Engineer: How does a nanobody grip a mostly beta-sheet surface where greasy side chains lie among polar ones? That is the problem at this site on CyaY, an iron-sulfur cluster assembly protein from Histophilus somni.

The target sequence is MNIAEYHQNIEQVWLQIEEQLEEQGCDVDCDTQGSVFTITFADRSQIVVNKQEPLLELWLASKAGGFHFAFKNNQWIAQDGKLFWQCLEQACLAHGEQVSFS

The starting nanobody is QVQLQESGGGLVQAGGSLRLSCATSTHLSNINAMAWFRQAPGKEREFVAVLVLVVDAADYANSVKNRFTISRDNAKNTVYLQMNSLKPEDTAVYYCAAGRRPGISPFEGDYDNWGQGTQVTVSS

The predicted pose of the binder on its target:
């Protein structure tokens, strides 16, 4: 995956997050600043998703910790086999919002 | 400009523990992320741990995972690095750093404020 493809794949991740949170009626605000995408919940708690361009990775920060995903087999997957979308669903649920991204 | 001051370094035997402190000149609510880096003699500075303050999320280098814990005390405007089960290879100058972005980053170039460092020496 080259740098241009990486950024295109990340833009699709941002779009999917925003679409599903809105479509499924979640009470959140999304904000993008540079390489960082932030989800803010009604209680002011947050999830942060950021680009790691030098590694061609997607990183998730939540109350459960930091998770690192590489793009393999058309999926964002961690070294332990966890999928980005499943981790994000679990993080949102921990913040009180049930949402499916798949 | 945020000023950072590390303390708590010293000499400790292998298997021992130390807690490093990083005092900041501002409220932690004004800082997006705080990290620890370290530099052993003759080596490049390497990432150790980060606390994303807005999320309260921690991440660690693989070499220290499950042995080191990053935490904070908002009342004292201080971030800590608890180092347990120390090994001789943990010997280094430890630096705290503050970043402008709320994301996790292991790259020192993403941090714009640095402390002067504190020496940790682990003897066998």
């Amino acid at each position: 995956m080259n740098i241009a493809e990486y950024h295109q794949n990340i833009e699709q991740v941002w779009l999917q997050i925003e679409e599903q949170l809105e479509e499924q009626g979640c009470d959140v605000d999304c904000d993008t600043q540079g390489s960082v995408f932030t989800i803010t919940f009604a209680d002011r708690s947050q999830i942060v998703v950021n680009k790691q361009e030098p590694l061609l990775e997607l990183w998730l920060a939540s109350k459960a910790g930091g998770f690192h995903f590489a793009f393999k087999n058309n999926q964002w997957i961690a070294q332990d086999g966890k999928l980005f979308w499943q981790c994000l669903e679990q993080a949102c649920l921990a913040h009180g919002e049930q949402v499916s991204f798949s | 400009q945020v000023q950072l001051q590390e303390s708590g370094g010293g000499l400790v035997q292998a298997g021992g523990s130390l807690r490093l402190s990083c005092a900041t000149s501002t409220h932690l609510s004004n800082i997006n992320a705080m990290a620890w880096f370290r530099q052993a003699p003759g080596k490049e500075r390497e990432f150790v741990a980060v606390l994303v303050l807005v999320v309260d999320a921690a991440d660690y280098a693989n070499s220290v995972k499950n042995r080191f814990t990053i935490s904070r005390d908002n009342a004292k405007n201080t971030v800590y690095l608890q180092m347990n089960s120390l090994k001789p290879e943990d010997t280094a100058v430890y630096y705290c750093a503050a970043g402008r972005r709320p994301g996790i980053s292991p790259f020192e170039g993403d941090y714009d404020n640095w402390g002067q460092g504190t020496q940790v020496t682990v003897s066998s």

Analyst: It has to cover the nonpolar patches while leaving polar groups with partners or access to water. Every structure and change in binding discussed here is computed, and none is measured. Numbering runs sequentially along each chain, with no antibody scheme.

Engineer: What does lysine in place of Pro106, in the binder's CDR3, do?

Analyst: Computed binding goes down sharply. Proline rests against the target's Trp59, and with lysine no reliable pose emerges. A flexible, charged chain is probably a poor substitute for a rigid ring on that aromatic surface.

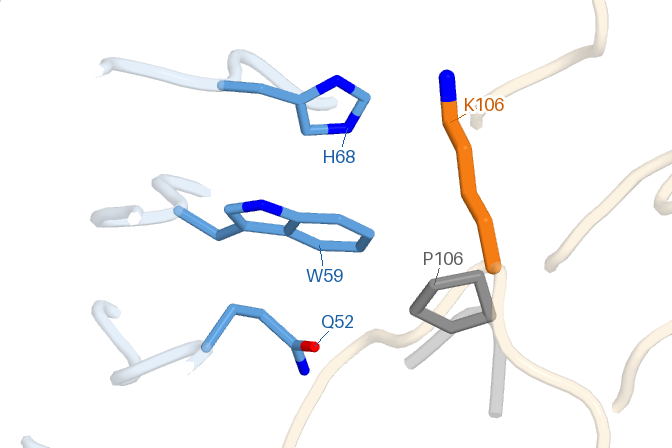
Lysine in place of Pro106 near the target's Gln52, Trp59 and His68, with the old side chain gray, the new one orange and target residues blue. Here and below, any dashes link polar atoms that lie close in one sampled model; the description keeps to bonds found in a majority of the models.

Engineer: And valine in place of Ala57 in CDR2, with phenylalanine in place of Pro102 in CDR3?

Analyst: That variant scores far below the current lead, still the starting design. Ala57 lies against the target's Ala61 and Ser62, and Pro102 against its Val36. Both replacements add bulk, but with no trustworthy pose I cannot say which is responsible.

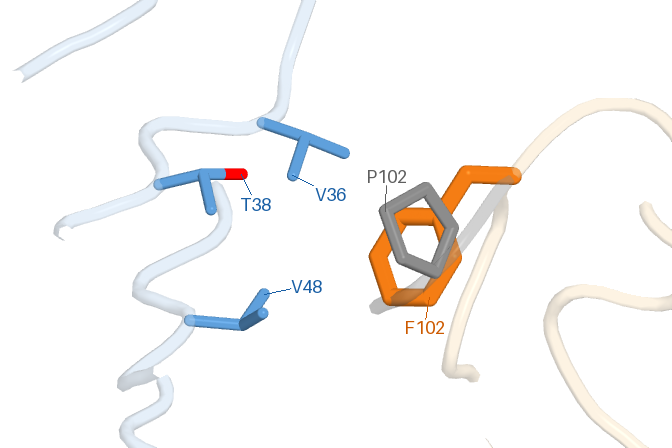
Phenylalanine in place of Pro102, overlaid on the earlier design's pose, near the target's Val36, Thr38 and Val48.

Engineer: What about alanine in place of Pro106?

Analyst: Again computed binding goes a long way down. The binder's placement becomes uncertain although alanine is small and neutral, so lysine's charge and length cannot be the whole story. Proline likely supplies both a surface for the target's Trp59 and a backbone constraint that shapes CDR3.

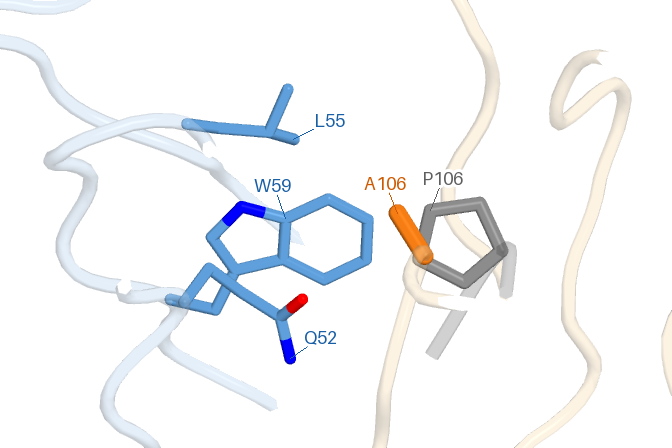
Alanine in place of Pro106, with the target's Gln52, Leu55 and Trp59.

Engineer: How does leucine in place of Ala57 fare, together with valine in place of Ser105 in CDR3?

Analyst: It scores well below the current lead, by a wide margin. Ser105 only grazes the target's Gln52, and the new contacts cannot be read with confidence. Both variants enlarging binder position 57 lose, which hints at crowding near the target's Ala61 and Ser62, but each carries a second change.

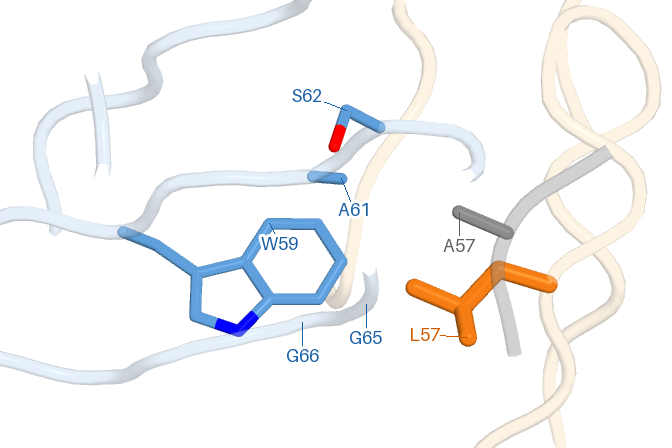
Leucine in place of Ala57, with the target's Trp59, Ala61, Ser62, Gly65 and Gly66.

Engineer: Take valine in place of Phe107, further along CDR3.

Analyst: Computed binding goes down steeply. The phenyl ring covers the target's Gln52 and its helical residues Pro54 and Leu55, whereas valine yields no dependable pose. It is nonpolar too, but presumably too short to span that patch.

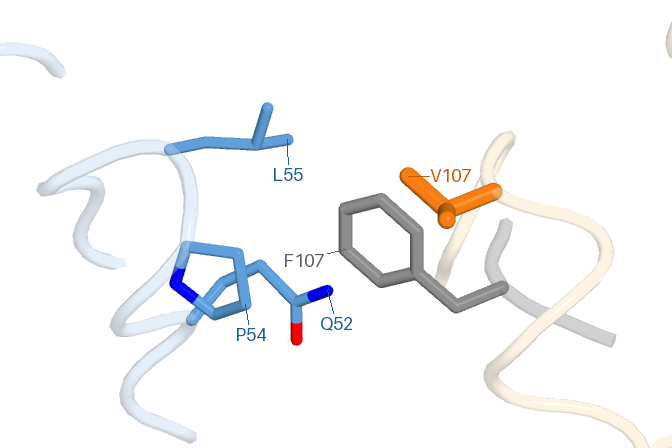
Valine in place of Phe107, with the target's Gln52, Pro54 and Leu55.

Engineer: And leucine in place of Phe107?

Analyst: This scores below the current lead, though less drastically. Leucine keeps contact with the target's Pro54 but gives up Gln52 and Leu55. Its extra reach over valine seems to recover part of what the broad ring provides.

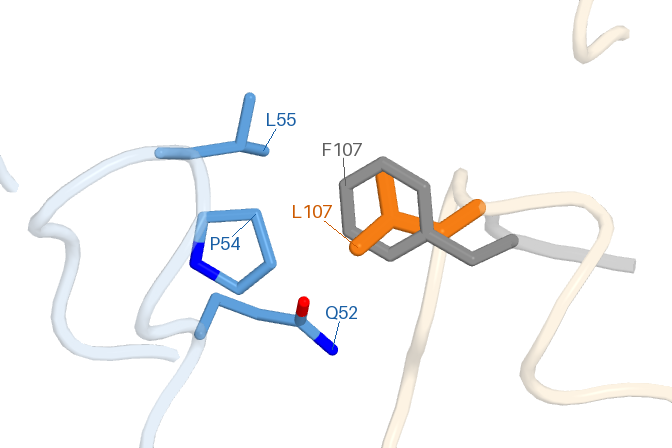
Leucine in place of Phe107, with the target's Gln52, Pro54 and Leu55.

Engineer: In CDR2, what happens with tyrosine in place of Val55?

Analyst: There is a large drop in computed binding. The binder's valine nestles among the target's Gln46, Val48, Ala61 and Ser62. Tyrosine leaves the pose unresolved, plausibly because its ring cannot fit that space.

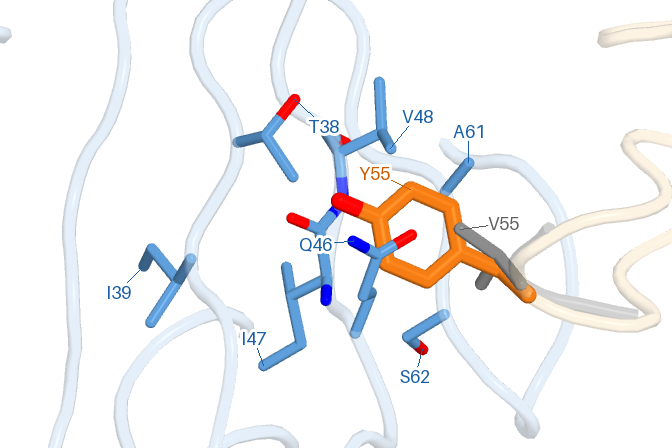
Tyrosine in place of Val55, overlaid on the earlier design's pose, near target residues including Gln46, Val48, Ala61 and Ser62.

Engineer: What about isoleucine in place of Val55?

Analyst: It too scores far below the current lead. Isoleucine keeps valine's branching and nonpolar character and adds just one carbon, yet no convincing pose remains. I infer that the space beside the target's Val48 and Ala61 is very tight.

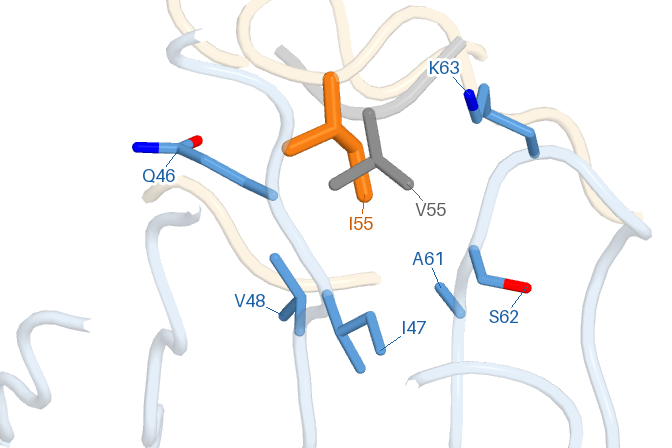
Isoleucine in place of Val55, near target residues including Gln46, Val48, Ala61 and Ser62.

Engineer: Suppose we have phenylalanine in place of Ala58 in CDR2 and serine in place of Gly103 in CDR3.

Analyst: Computed binding goes down heavily. Ala58 makes a backbone-to-backbone hydrogen bond with the target's Gly66, while Gly103 skims its Val36, Val48 and Asn50. Either larger residue could disturb a close backbone approach, but the variant has no reliable pose and the effects cannot be separated.

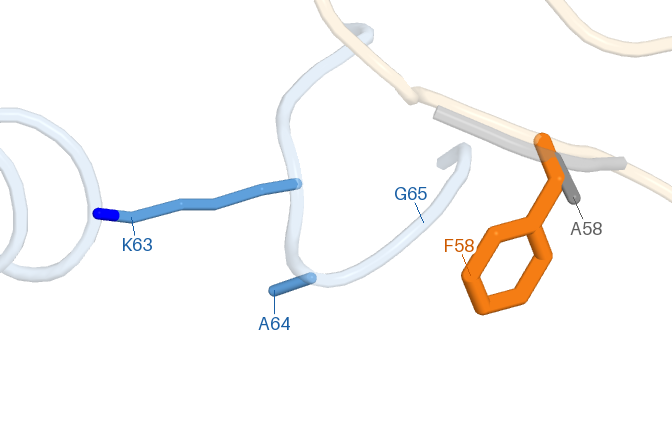
Phenylalanine in place of Ala58, with the target's Lys63, Ala64 and Gly65.

Engineer: What does asparagine in place of Gly103 do alone?

Analyst: It scores below the current lead. Asparagine makes fuller contact with the target's Val36 and Asn50, but its binder neighbors pay for it. Arg101 loses a hydrogen bond to the target's Ser35, Pro102 leaves Val36, and Ile104 loses its backbone hydrogen bond to Asn50. Glycine apparently lets this loop lie close to the sheet.

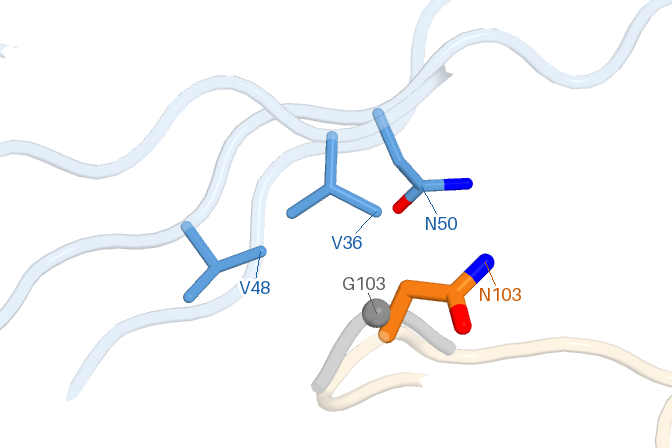
Asparagine in place of Gly103, with the target's Val36, Val48 and Asn50.

Engineer: How about tyrosine in place of Asp59 in CDR2, plus arginine in place of Ser105?

Analyst: The pair sends computed binding down sharply, with no settled pose. The binder's Asp59 touches the target's Gly66 and hydrogen-bonds to His68, a pairing tyrosine may be unable to reproduce. Arginine also brings bulk and charge near the target's Gln52, so either change could be responsible.

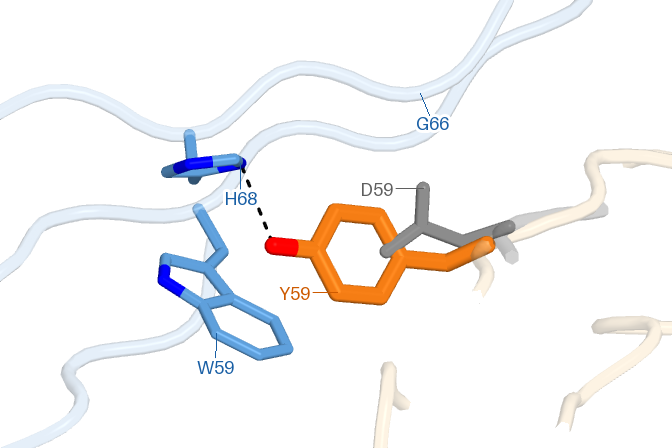
Tyrosine in place of Asp59, with the target's Trp59, Gly66 and His68.

Engineer: And glutamine in place of Phe107?

Analyst: That scores far below the current lead and cannot be placed reliably. Glutamine has length, but its polar amide is ill suited to the target's Pro54 and Leu55. Alongside valine and leucine, it suggests this position needs both size and nonpolar surface.

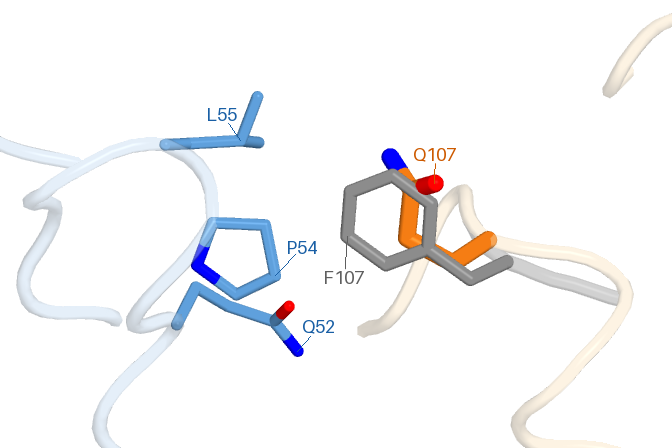
Glutamine in place of Phe107, with the target's Gln52, Pro54 and Leu55.

Engineer: What comes of glycine in place of Ala57?

Analyst: Computed binding goes up, and this variant becomes the current lead. Alanine's contact with the target's Ala61 and Ser62 gives way to a light brush with Ser62 and Lys63. Removing the methyl group may relieve crowding or free the CDR2 backbone. That fits the losses with valine and leucine here, without proving their cause.

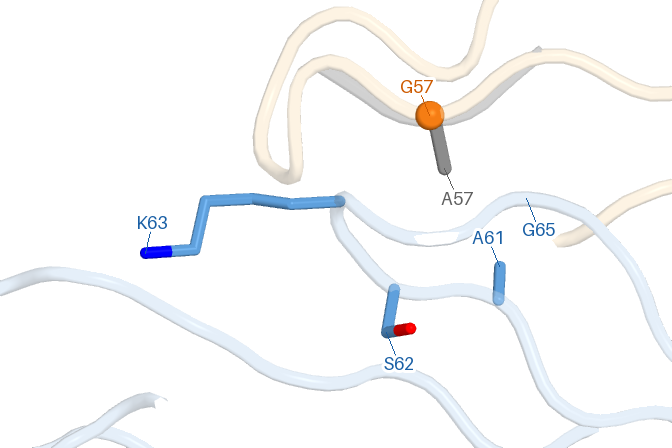
Glycine in place of Ala57, with the target's Ala61, Ser62, Lys63 and Gly65.

Engineer: On that lead, what about serine in place of Ala33 in CDR1 and threonine in place of Val54 in CDR2?

Analyst: The variant scores above the current lead, so both changes join Gly57. Binder position 33 has no lasting target contact before or after, and threonine just grazes the target's Gln46 and Val48, as valine does. The binder's Arg101 even loses its hydrogen bond to the target's Ser35. Each change adds a hydroxyl, but the contacts do not explain the gain, and neither can be credited alone.

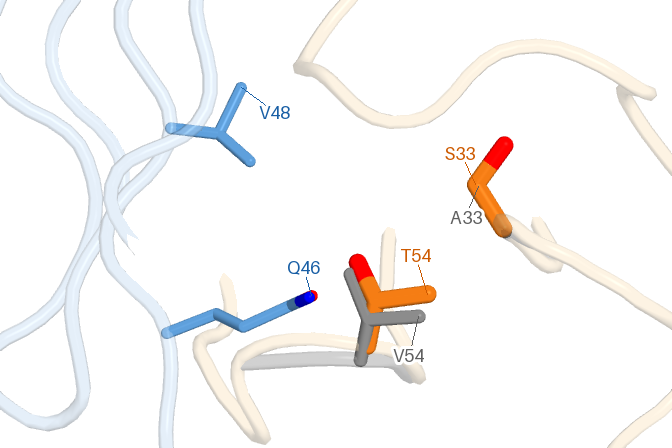
Threonine in place of Val54, from the variant with serine in place of Ala33, near the target's Gln46 and Val48.

Engineer: What does alanine in place of Arg101, in CDR3, do?

Analyst: Computed binding is essentially unchanged, and the current lead keeps arginine. In that design arginine has no consistent target contact, and alanine only brushes the target's Val36. The long, charged side chain seems to contribute little there.

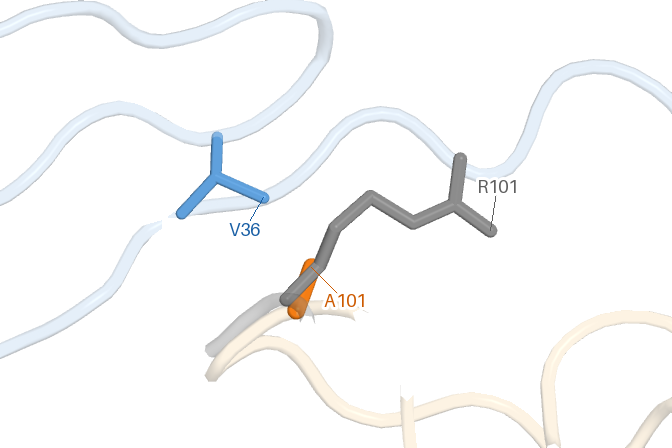
Alanine in place of Arg101, with the target's Val36.

Engineer: And serine in place of Gly99, also in CDR3?

Analyst: Computed binding goes up, and the change is kept. Neither residue holds a contact with the target, but others in the loop shift. Pro102 now meets the target's Gln33 and Ile104 settles against Asn50, while Phe107 loses Gln52. Serine may act indirectly, by favoring a loop shape that fits better.

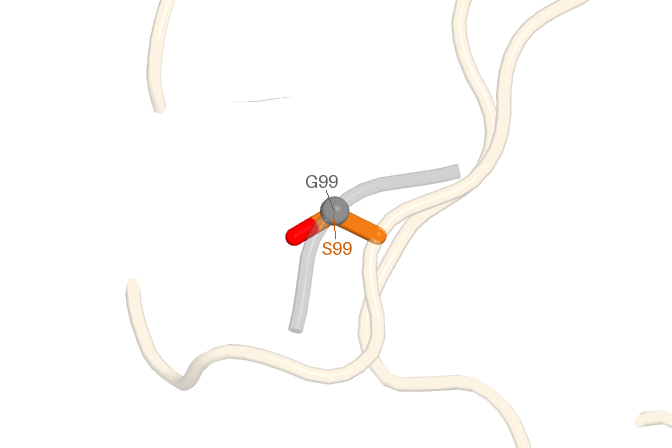
Serine in place of Gly99, with no target residue close enough to be drawn.

Engineer: Which design is best overall?

Analyst: The one combining Ser33, Thr54, Gly57 and Ser99. It scores far above the start, and its predicted interface is confident.

Its sequence is QVQLQESGGGLVQAGGSLRLSCATSTHLSNINSMAWFRQAPGKEREFVAVLVLTVDGADYANSVKNRFTISRDNAKNTVYLQMNSLKPEDTAVYYCAASRRPGISPFEGDYDNWGQGTQVTVSS

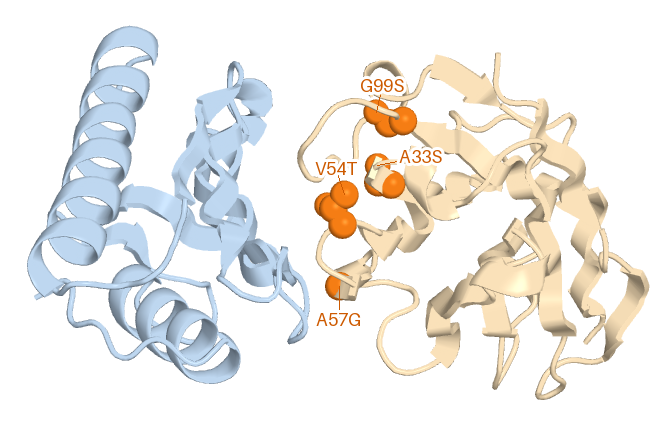
The whole final complex, with the target pale blue, the binder pale orange and side chains that differ from the start as orange spheres.

Engineer: So what does this target want from a binder?

Analyst: In CDR2, the predictions favor a compact valine at 55 against the target's Gln46, Ile47, Val48, Ala61 and Ser62, with glycine at 57. The favored design also keeps Ala58's backbone bond to the target's Gly66 and Asp59's hydrogen bond to its His68, though neither binder residue is changed alone.

In CDR3, they favor glycine at 103, proline at 106 against the target's Trp59, and a broad nonpolar ring at 107 over its Pro54 and Leu55. The binder's Pro102 covers the target's Gln33 and Val36. Its Ile104, never varied, lies on Asn50, Trp59 and Ala61 and bonds through its backbone to Asn50 and Gln52.

The predictions argue against extra bulk at binder positions 55, 103 and probably 57, against replacing Pro106, and against a smaller or polar side chain at 107. They favor preserving those close fits and making small changes at the margins or within the loops, as with Ser99 and the Ser33 and Thr54 pair.